# Nanobody variants against an archaeal pyridoxamine 5'-phosphate oxidase family protein

Target sequence: MVSVPAEIIELMNAKETTKILVTASSDGQPHAIVCGSIFATPDGKAGVAEILMKRAAKNLKDTGKAALSIAAGPKAYELILSNPSRADSGPMFDGMKAKLAEMNLPCFAVWSFDVVEVWNESAGPDAGKKIC

Starting nanobody (the binder, numbered sequentially): QVQLVESGGGLVQAGGSLRLSCAASGSVSSIGIMGWYRQAPGKERELVAAITIREGDTYYADSVKGRFTISRDNAKNTVYLQMNSLKPEDTAVYYCAAINLNLTKLYWGQGTQVTVSS

Modelled complex:
Amino acid sequence: MVSVPAEIIELMNAKETTKILVTASSDGQPHAIVCGSIFATPDGKAGVAEILMKRAAKNLKDTGKAALSIAAGPKAYELILSNPSRADSGPMFDGMKAKLAEMNLPCFAVWSFDVVEVWNESAGPDAGKKIC
Amino acid sequence: QVQLVESGGGLVQAGGSLRLSCAASGSVSSIGIMGWYRQAPGKERELVAAITIREGDTYYADSVKGRFTISRDNAKNTVYLQMNSLKPEDTAVYYCAAINLNLTKLYWGQGTQVTVSS
Repeated sequence: MVSVPAEIIELMNAKETTKILVTASSDGQPHAIVCGSIFATPDGKAGVAEILMKRAAKNLKDTGKAALSIAAGPKAYELILSNPSRADSGPMFDGMKAKLAEMNLPCFAVWSFDVVEVWNESAGPDAGKKIC
Repeated sequence: QVQLVESGGGLVQAGGSLRLSCAASGSVSSIGIMGWYRQAPGKERELVAAITIREGDTYYADSVKGRFTISRDNAKNTVYLQMNSLKPEDTAVYYCAAINLNLTKLYWGQGTQVTVSS
């Protein structure tokens, strides 16, 4: 598990950032969803609320393979995720459930992940470099 | 800047069927989730069914599973709620709702009355 740079954490939590969760089936078929509920946890993990993600949730249970693509203007990053953990109780779940309830949305669970690699996908001289 | 217009409500006998429609206009490319909520007199508004516009993943409240089906026609920017085996308990104003991709804006339609007589 790596420490995600503070700038990237800020992007993960920003409303305007495009956030795509990628998972893979047992057959290796990638599945990508736009996932506005993605956030960074206080302990440096990635989190996502399980609202409407049936295939993604099945993939996480079956393979544990996940990546996060984030983009905001000229900035873009890929986070390689591992060790998915699903919680349907506890402080993180309760907080996310309360936030979604303000919009009359259900929250079935929160998934959390270790971040194991961060890659720069922003245009420029550092494109394609592994950050950590 | 999303407008939602519902249609298809009305009066129906128990056991009957209705199909609600919700047409979206305006900034429709920003919509990630559409769904149907209902509010019976004296009760809180509750989520009945929802669908992700791009993936087609669906949600149903337990009280309607097996009886209601949500679907979408992305070419028309329209979602439908097929309501079968209707019960008096389904009587409510049904509201179409849309949520943008980043989950910051929730848009509502005007509502359509569904009344199920016994």

Nothing here has been measured: the structures are predicted, and every outcome is inferred from them.

## Variant 1: Y59F+I99A+N102S

Y59F+I99A+N102S comes out far behind the starting design in the prediction. Originally, binder Tyr59 in CDR2 rests against target Phe108. In CDR3, Ile99 meets target Leu105, and Asn102 grazes target Lys15 and Gly36. The variant has no reliable placement on the target. Shrinking Ile99 could leave a hydrophobic gap, but the three mutations cannot be judged separately.

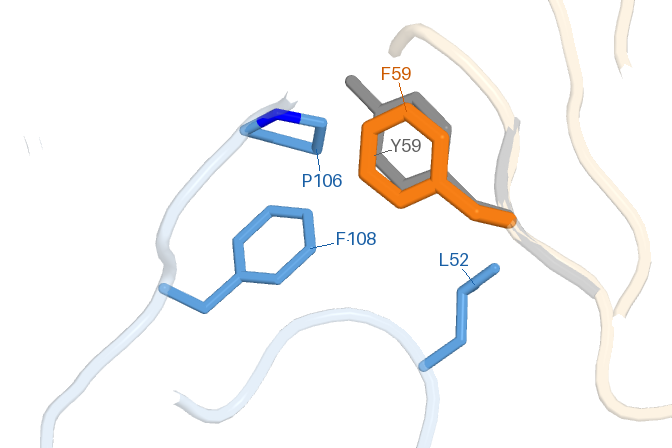
Y59F overlaid on the earlier pose near target Leu52, Pro106 and Phe108, with the old side chain gray, the new one orange and target residues blue. Each close-up shows one of several predicted models, with close polar atoms joined by dashes; some don't hold up in repeat predictions, and the text doesn't count them.

## Variant 2: K105V

K105V is disfavored by the calculation. Binder Lys105, in CDR3, has no consistent contact with the target, yet valine there leaves the binding mode uncertain. The contacts do not explain this result.

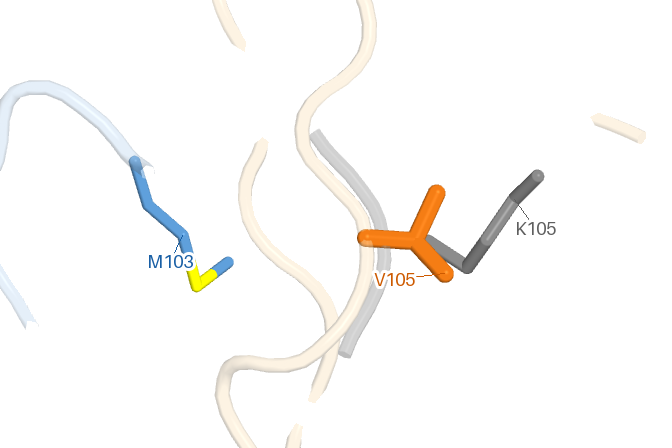
K105V overlaid on the earlier pose, with target Met103.

## Variant 3: L101N

L101N is predicted to be damaging. The binder's CDR3 Leu101 lies against Val34 on a target strand, and with asparagine the complex is no longer well defined. A polar amide is probably a poor partner for that nonpolar side chain.

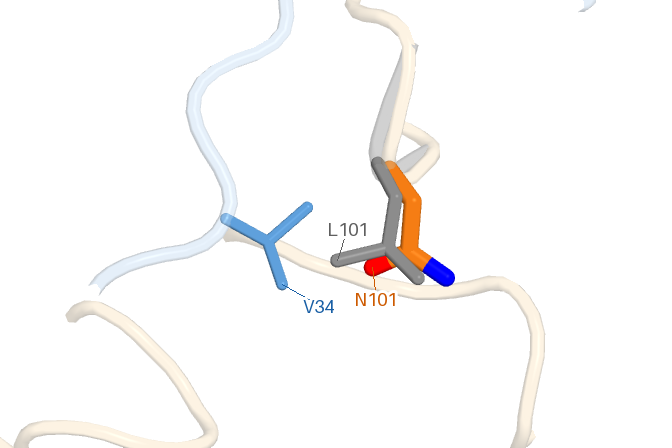
L101N overlaid on the earlier pose, with target Val34.

## Variant 4: T58G

T58G comes out behind in the prediction. Binder Thr58, in CDR2, hydrogen-bonds through its backbone to target Lys54. Glycine keeps those backbone atoms, but the variant has no dependable pose, perhaps because the segment becomes too flexible.

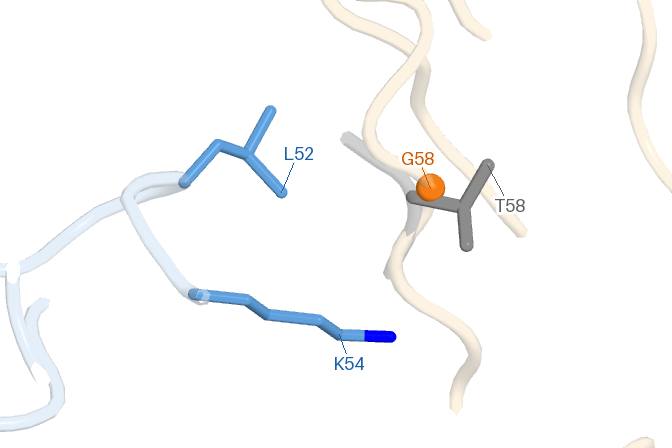
T58G overlaid on the earlier pose, with target Leu52 and Lys54.

## Variant 5: I33T

The calculation disfavors I33T. Binder Ile33, in CDR1, leans on Leu52 in a target loop, whereas the threonine version cannot be placed with confidence. Being smaller and more polar, threonine presumably covers the leucine less well.

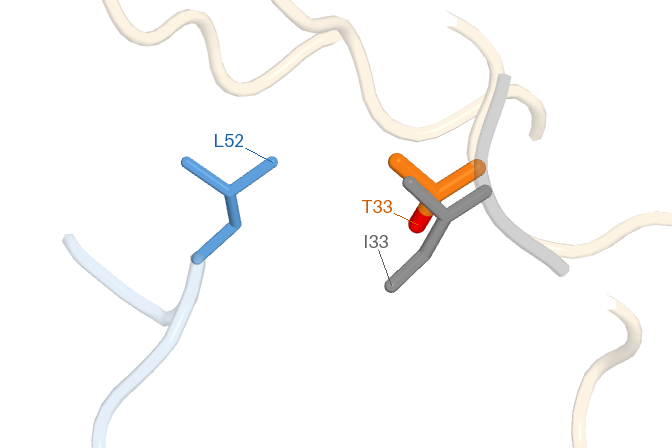
I33T beside target Leu52.

## Variant 6: E55R+L101Y+T104S

E55R+L101Y+T104S is predicted to be severely damaging. In the current lead, still the starting design, binder Glu55, Leu101 and Thr104 touch target Ile33, Val34 and Lys15, respectively. No clear binding mode survives. Reversing a CDR2 charge near target Arg55 could be repulsive, and tyrosine could crowd target Val34, but neither effect is isolated.

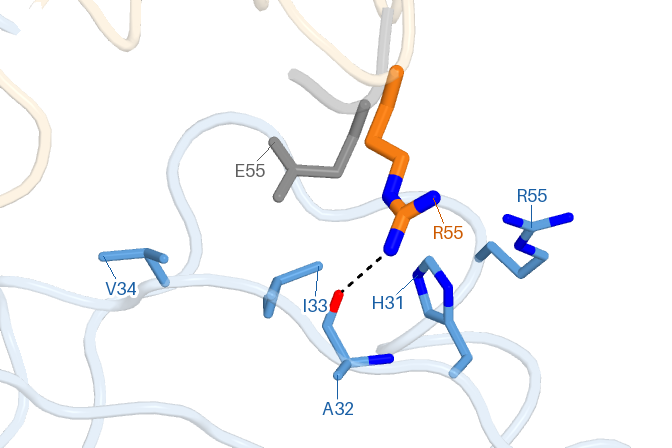
E55R with target His31, Ile33, Val34 and Arg55.

## Variant 7: A50N+T52I+L106V

A50N+T52I+L106V is disfavored by the calculation. In the binder's CDR2, Ala50 only brushes target Leu52, while Thr52 sits against it; in CDR3, Leu106 meets target Met103. The variant's placement is unresolved. Adding both polarity and bulk around one leucine may fit poorly, though the shorter valine could also contribute.

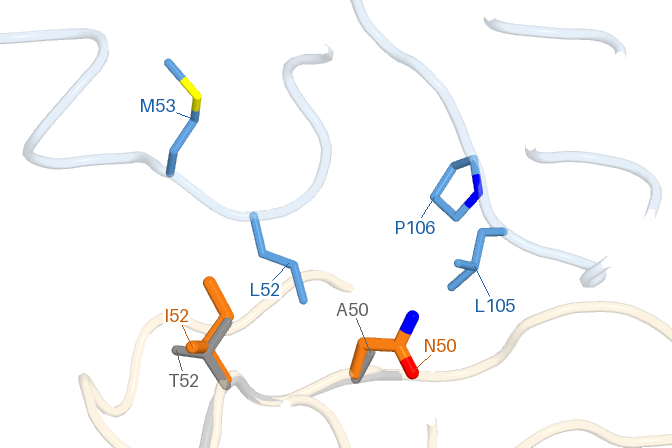
T52I and A50N overlaid on the earlier pose, with target Leu52, Met53, Leu105 and Pro106.

## Variant 8: I99D+L103M+T104D

In the prediction, I99D+L103M+T104D comes out far behind. The original CDR3 sets Ile99 against target Leu105, Leu103 against target Gly36 and Ser37, and Thr104 against target Lys15. The variant yields no trustworthy complex. Aspartate might suit the lysine, but burying another beside a leucine is likely costly. The individual effects remain unknown.

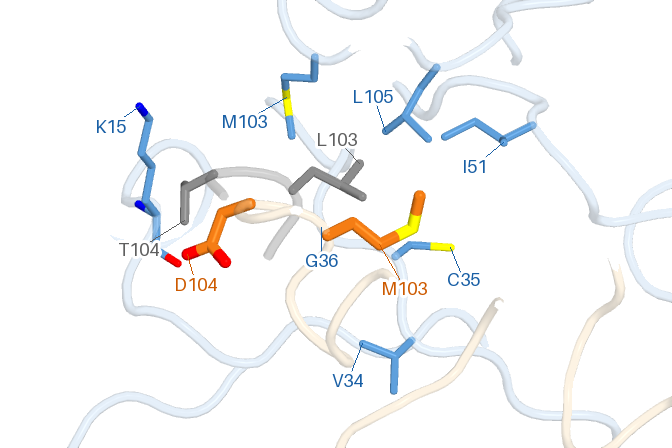
L103M and T104D with target Lys15, Val34, Gly36 and Met103.

## Variant 9: A50I

A50I is predicted to be advantageous. Where alanine scarcely reaches target Leu52, binder Ile50 nestles against both Leu52 and Pro106, apparently filling spare hydrophobic space. Binder Glu55 also gains contact with target His31, including a hydrogen bond. This variant becomes the current lead.

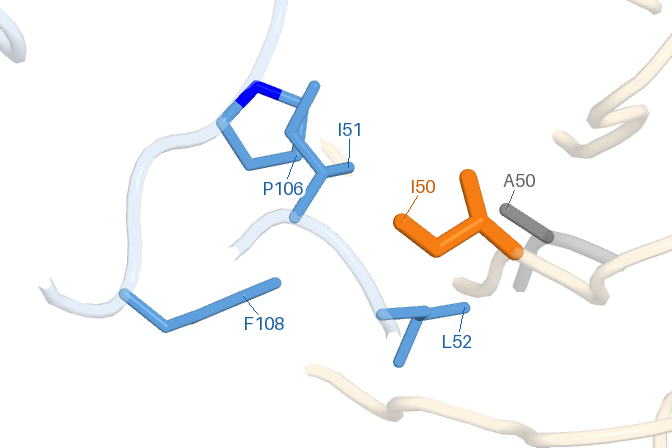
A50I among target Ile51, Leu52, Pro106 and Phe108.

## Variant 10: D57G

D57G comes out behind the current lead in the prediction. Binder Asp57, in CDR2, touches target Leu52 and Lys54 and hydrogen-bonds to the Lys54 backbone. Glycine keeps only a faint contact with Leu52, and binder Arg54 loses a hydrogen bond to the backbone of target Ala32. The aspartate seems to help anchor this loop.

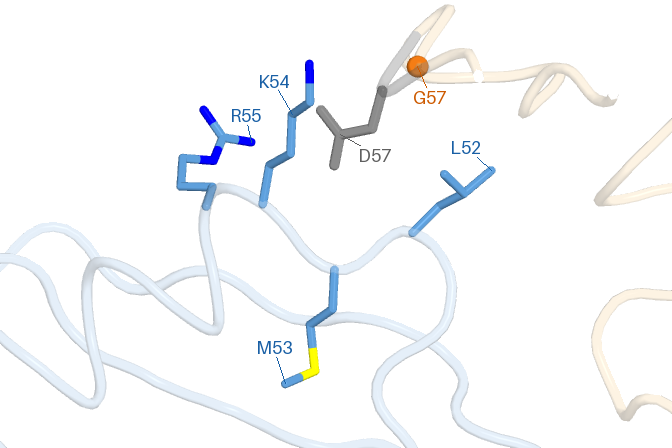
D57G with target Leu52, Met53, Lys54 and Arg55.

## Variant 11: I50F

I50F is strongly disfavored by the calculation. Binder Ile50 fits against target Leu52 and Pro106, but phenylalanine leaves the nanobody without a credible pose. The space that accepts isoleucine is probably too tight for a rigid aromatic ring.

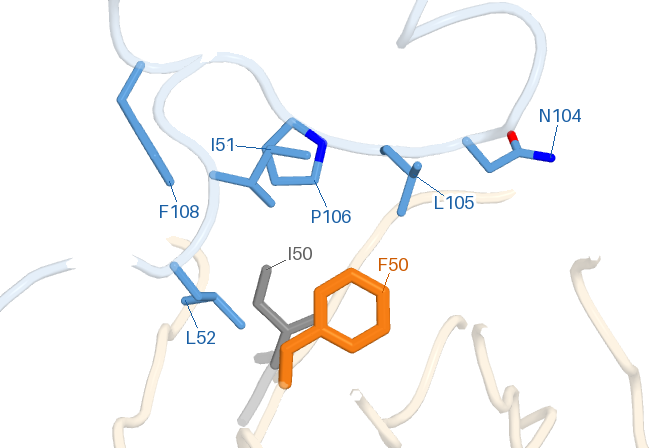
I50F with target Leu52, Leu105, Pro106 and Phe108.

## Variant 12: L106Q

L106Q comes out far ahead in the prediction. Binder Leu106 offers only nonpolar contact with Met103, at the end of a target helix. Glutamine keeps that contact and adds hydrogen bonds to target Asn104 and the backbone of target Glu102, so its amide appears to satisfy polar groups that leucine cannot. Elsewhere, binder Ile33 gains contact with target Leu105, while binder Glu55 lets go of target His31. The current lead is now A50I+L106Q.

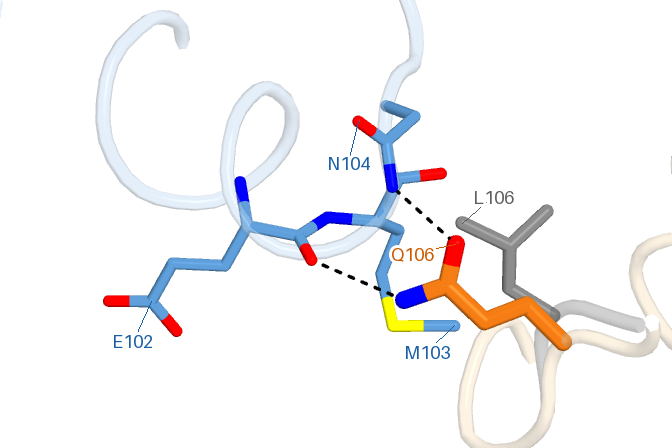
L106Q with target Glu102, Met103 and Asn104.

## Variant 13: R54Q

R54Q is predicted to be tolerated, with essentially no change. Neither arginine nor glutamine at this CDR2 position holds a lasting target contact. Neighboring binder Glu55 gains a hydrogen bond to target His31 and a salt bridge with target Arg55, without evident benefit. The current lead stays.

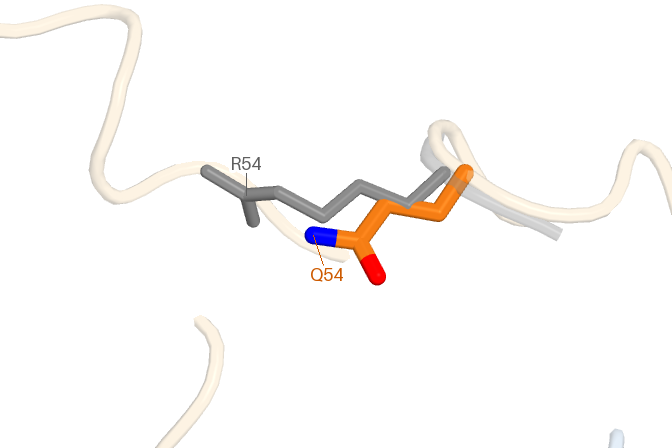
R54Q, with no target residue close enough to draw.

## Variant 14: I99V

I99V comes out level with the current lead in the prediction. Both side chains at binder position 99 rest on target Leu105, suggesting that a branched hydrophobic residue can spare a carbon here. The mutation is not adopted.

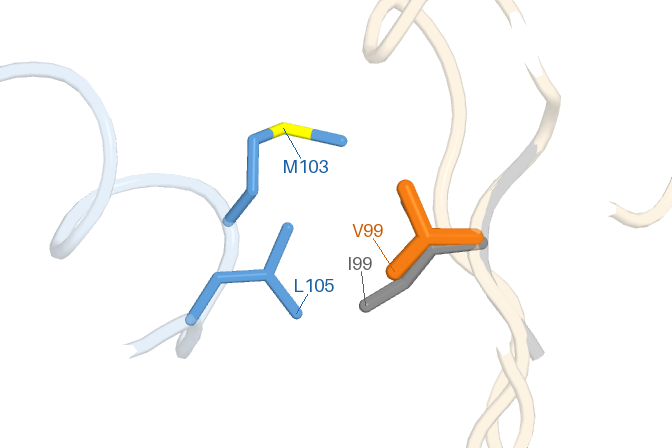
I99V with target Met103 and Leu105.

## Variant 15: Q106M

Q106M is predicted to be highly damaging. Methionine at binder position 106 still meets target Met103 but forfeits the hydrogen bonds to target Glu102 and Asn104. Binder Ile33 also loses contact with target Leu105. Since methionine has similar reach, glutamine's advantage probably comes from its amide.

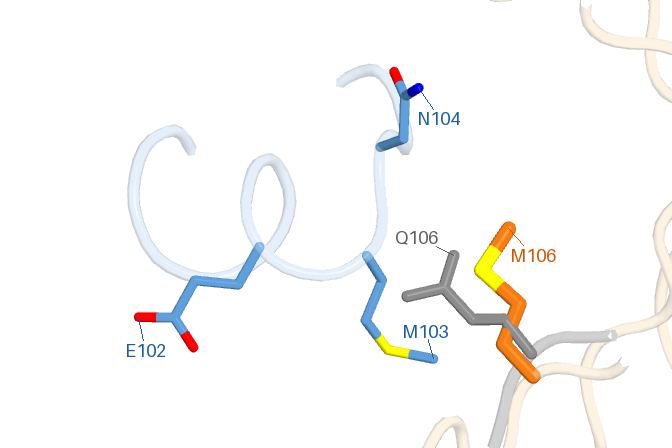
Q106M with target Glu102, Met103 and Asn104.

## Variant 16: T52M+D57L+Y59F

The calculation strongly disfavors T52M+D57L+Y59F. Binder Met52 and Phe59 keep their predecessors' contacts with target Leu52 and Phe108. Binder Leu57 touches target Leu52, Met53 and Lys54 but cannot make aspartate's hydrogen bond to the Lys54 backbone.

The binder also loses the Thr58 backbone bond to target Lys54 and the Leu47 contact with target Pro106, although its Glu55 bonds to target His31. Weaker polar anchoring of CDR2 is a plausible cause, but no single mutation can be blamed.

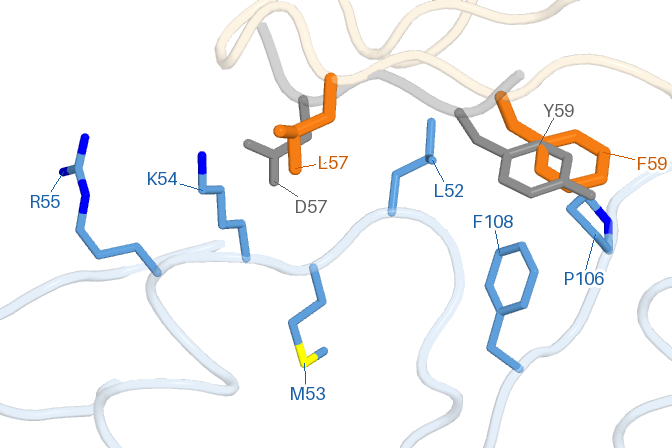
D57L and Y59F with target Leu52, Met53, Lys54 and Phe108.

## Variant 17: T52S+R54Q+I99V

T52S+R54Q+I99V is favored by the calculation. Binder Ser52 and Val99 retain the contacts with target Leu52 and Leu105, and Gln54 remains unengaged. Binder Ile33 gains contact with target Leu52, while binder Glu55 forms a hydrogen bond to target His31 and a salt bridge with target Arg55.

R54Q alone gives the same Glu55 interactions, and both it and I99V are neutral singly. The smaller serine may therefore help CDR1 settle against the target, but T52S is never tested alone and the gain may need the combination. All three mutations are kept.

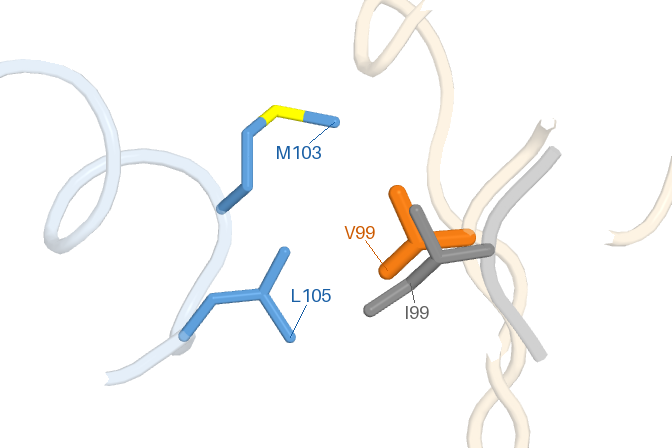
I99V beside target Met103 and Leu105.

## The resulting design

The best design overall carries A50I+T52S+R54Q+I99V+L106Q. It comes out far ahead of the starting nanobody in the prediction, with a confidently modelled interface.

Final sequence: QVQLVESGGGLVQAGGSLRLSCAASGSVSSIGIMGWYRQAPGKERELVAIISIQEGDTYYADSVKGRFTISRDNAKNTVYLQMNSLKPEDTAVYYCAAVNLNLTKQYWGQGTQVTVSS

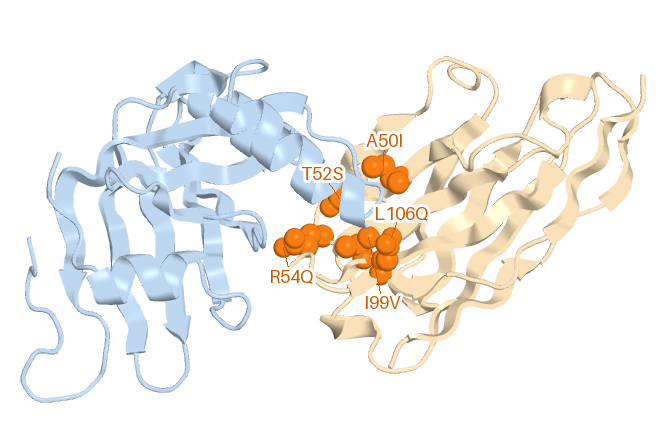
The whole final complex, with the target pale blue, the binder pale orange and side chains that differ from the start as orange spheres.

## What this target wants from a binder

The predictions favor closely fitted hydrophobic side chains over target Leu52, Leu105 and Pro106: isoleucine at binder positions 33 and 50, and valine or isoleucine at 99, with a small serine or threonine at 52. Binder Leu47 and Tyr59 extend this surface over target Pro106 and Phe108. In CDR3, Leu101 covers target Val34, while Asn102, Leu103 and Thr104 line the target's Lys15, Gly36 and Ser37.

Around that core, the models favor well-placed polar groups. Binder Gln106 gives the largest single gain, bonding to the target's Glu102 backbone and Asn104; framework Tyr37 and Trp108 also engage that asparagine. Binder Asp57 holds the backbone of target Lys54, and binder Glu55 pairs with target His31 and Arg55, though those Glu55 bonds bring no computed gain by themselves.

On the binder, the calculations argue against phenylalanine at 50, small polar replacements at 33 or 101, glycine at 57 or 58, and nonpolar replacements for Gln106. Lys105 is also worth keeping over valine, despite having no stable contact.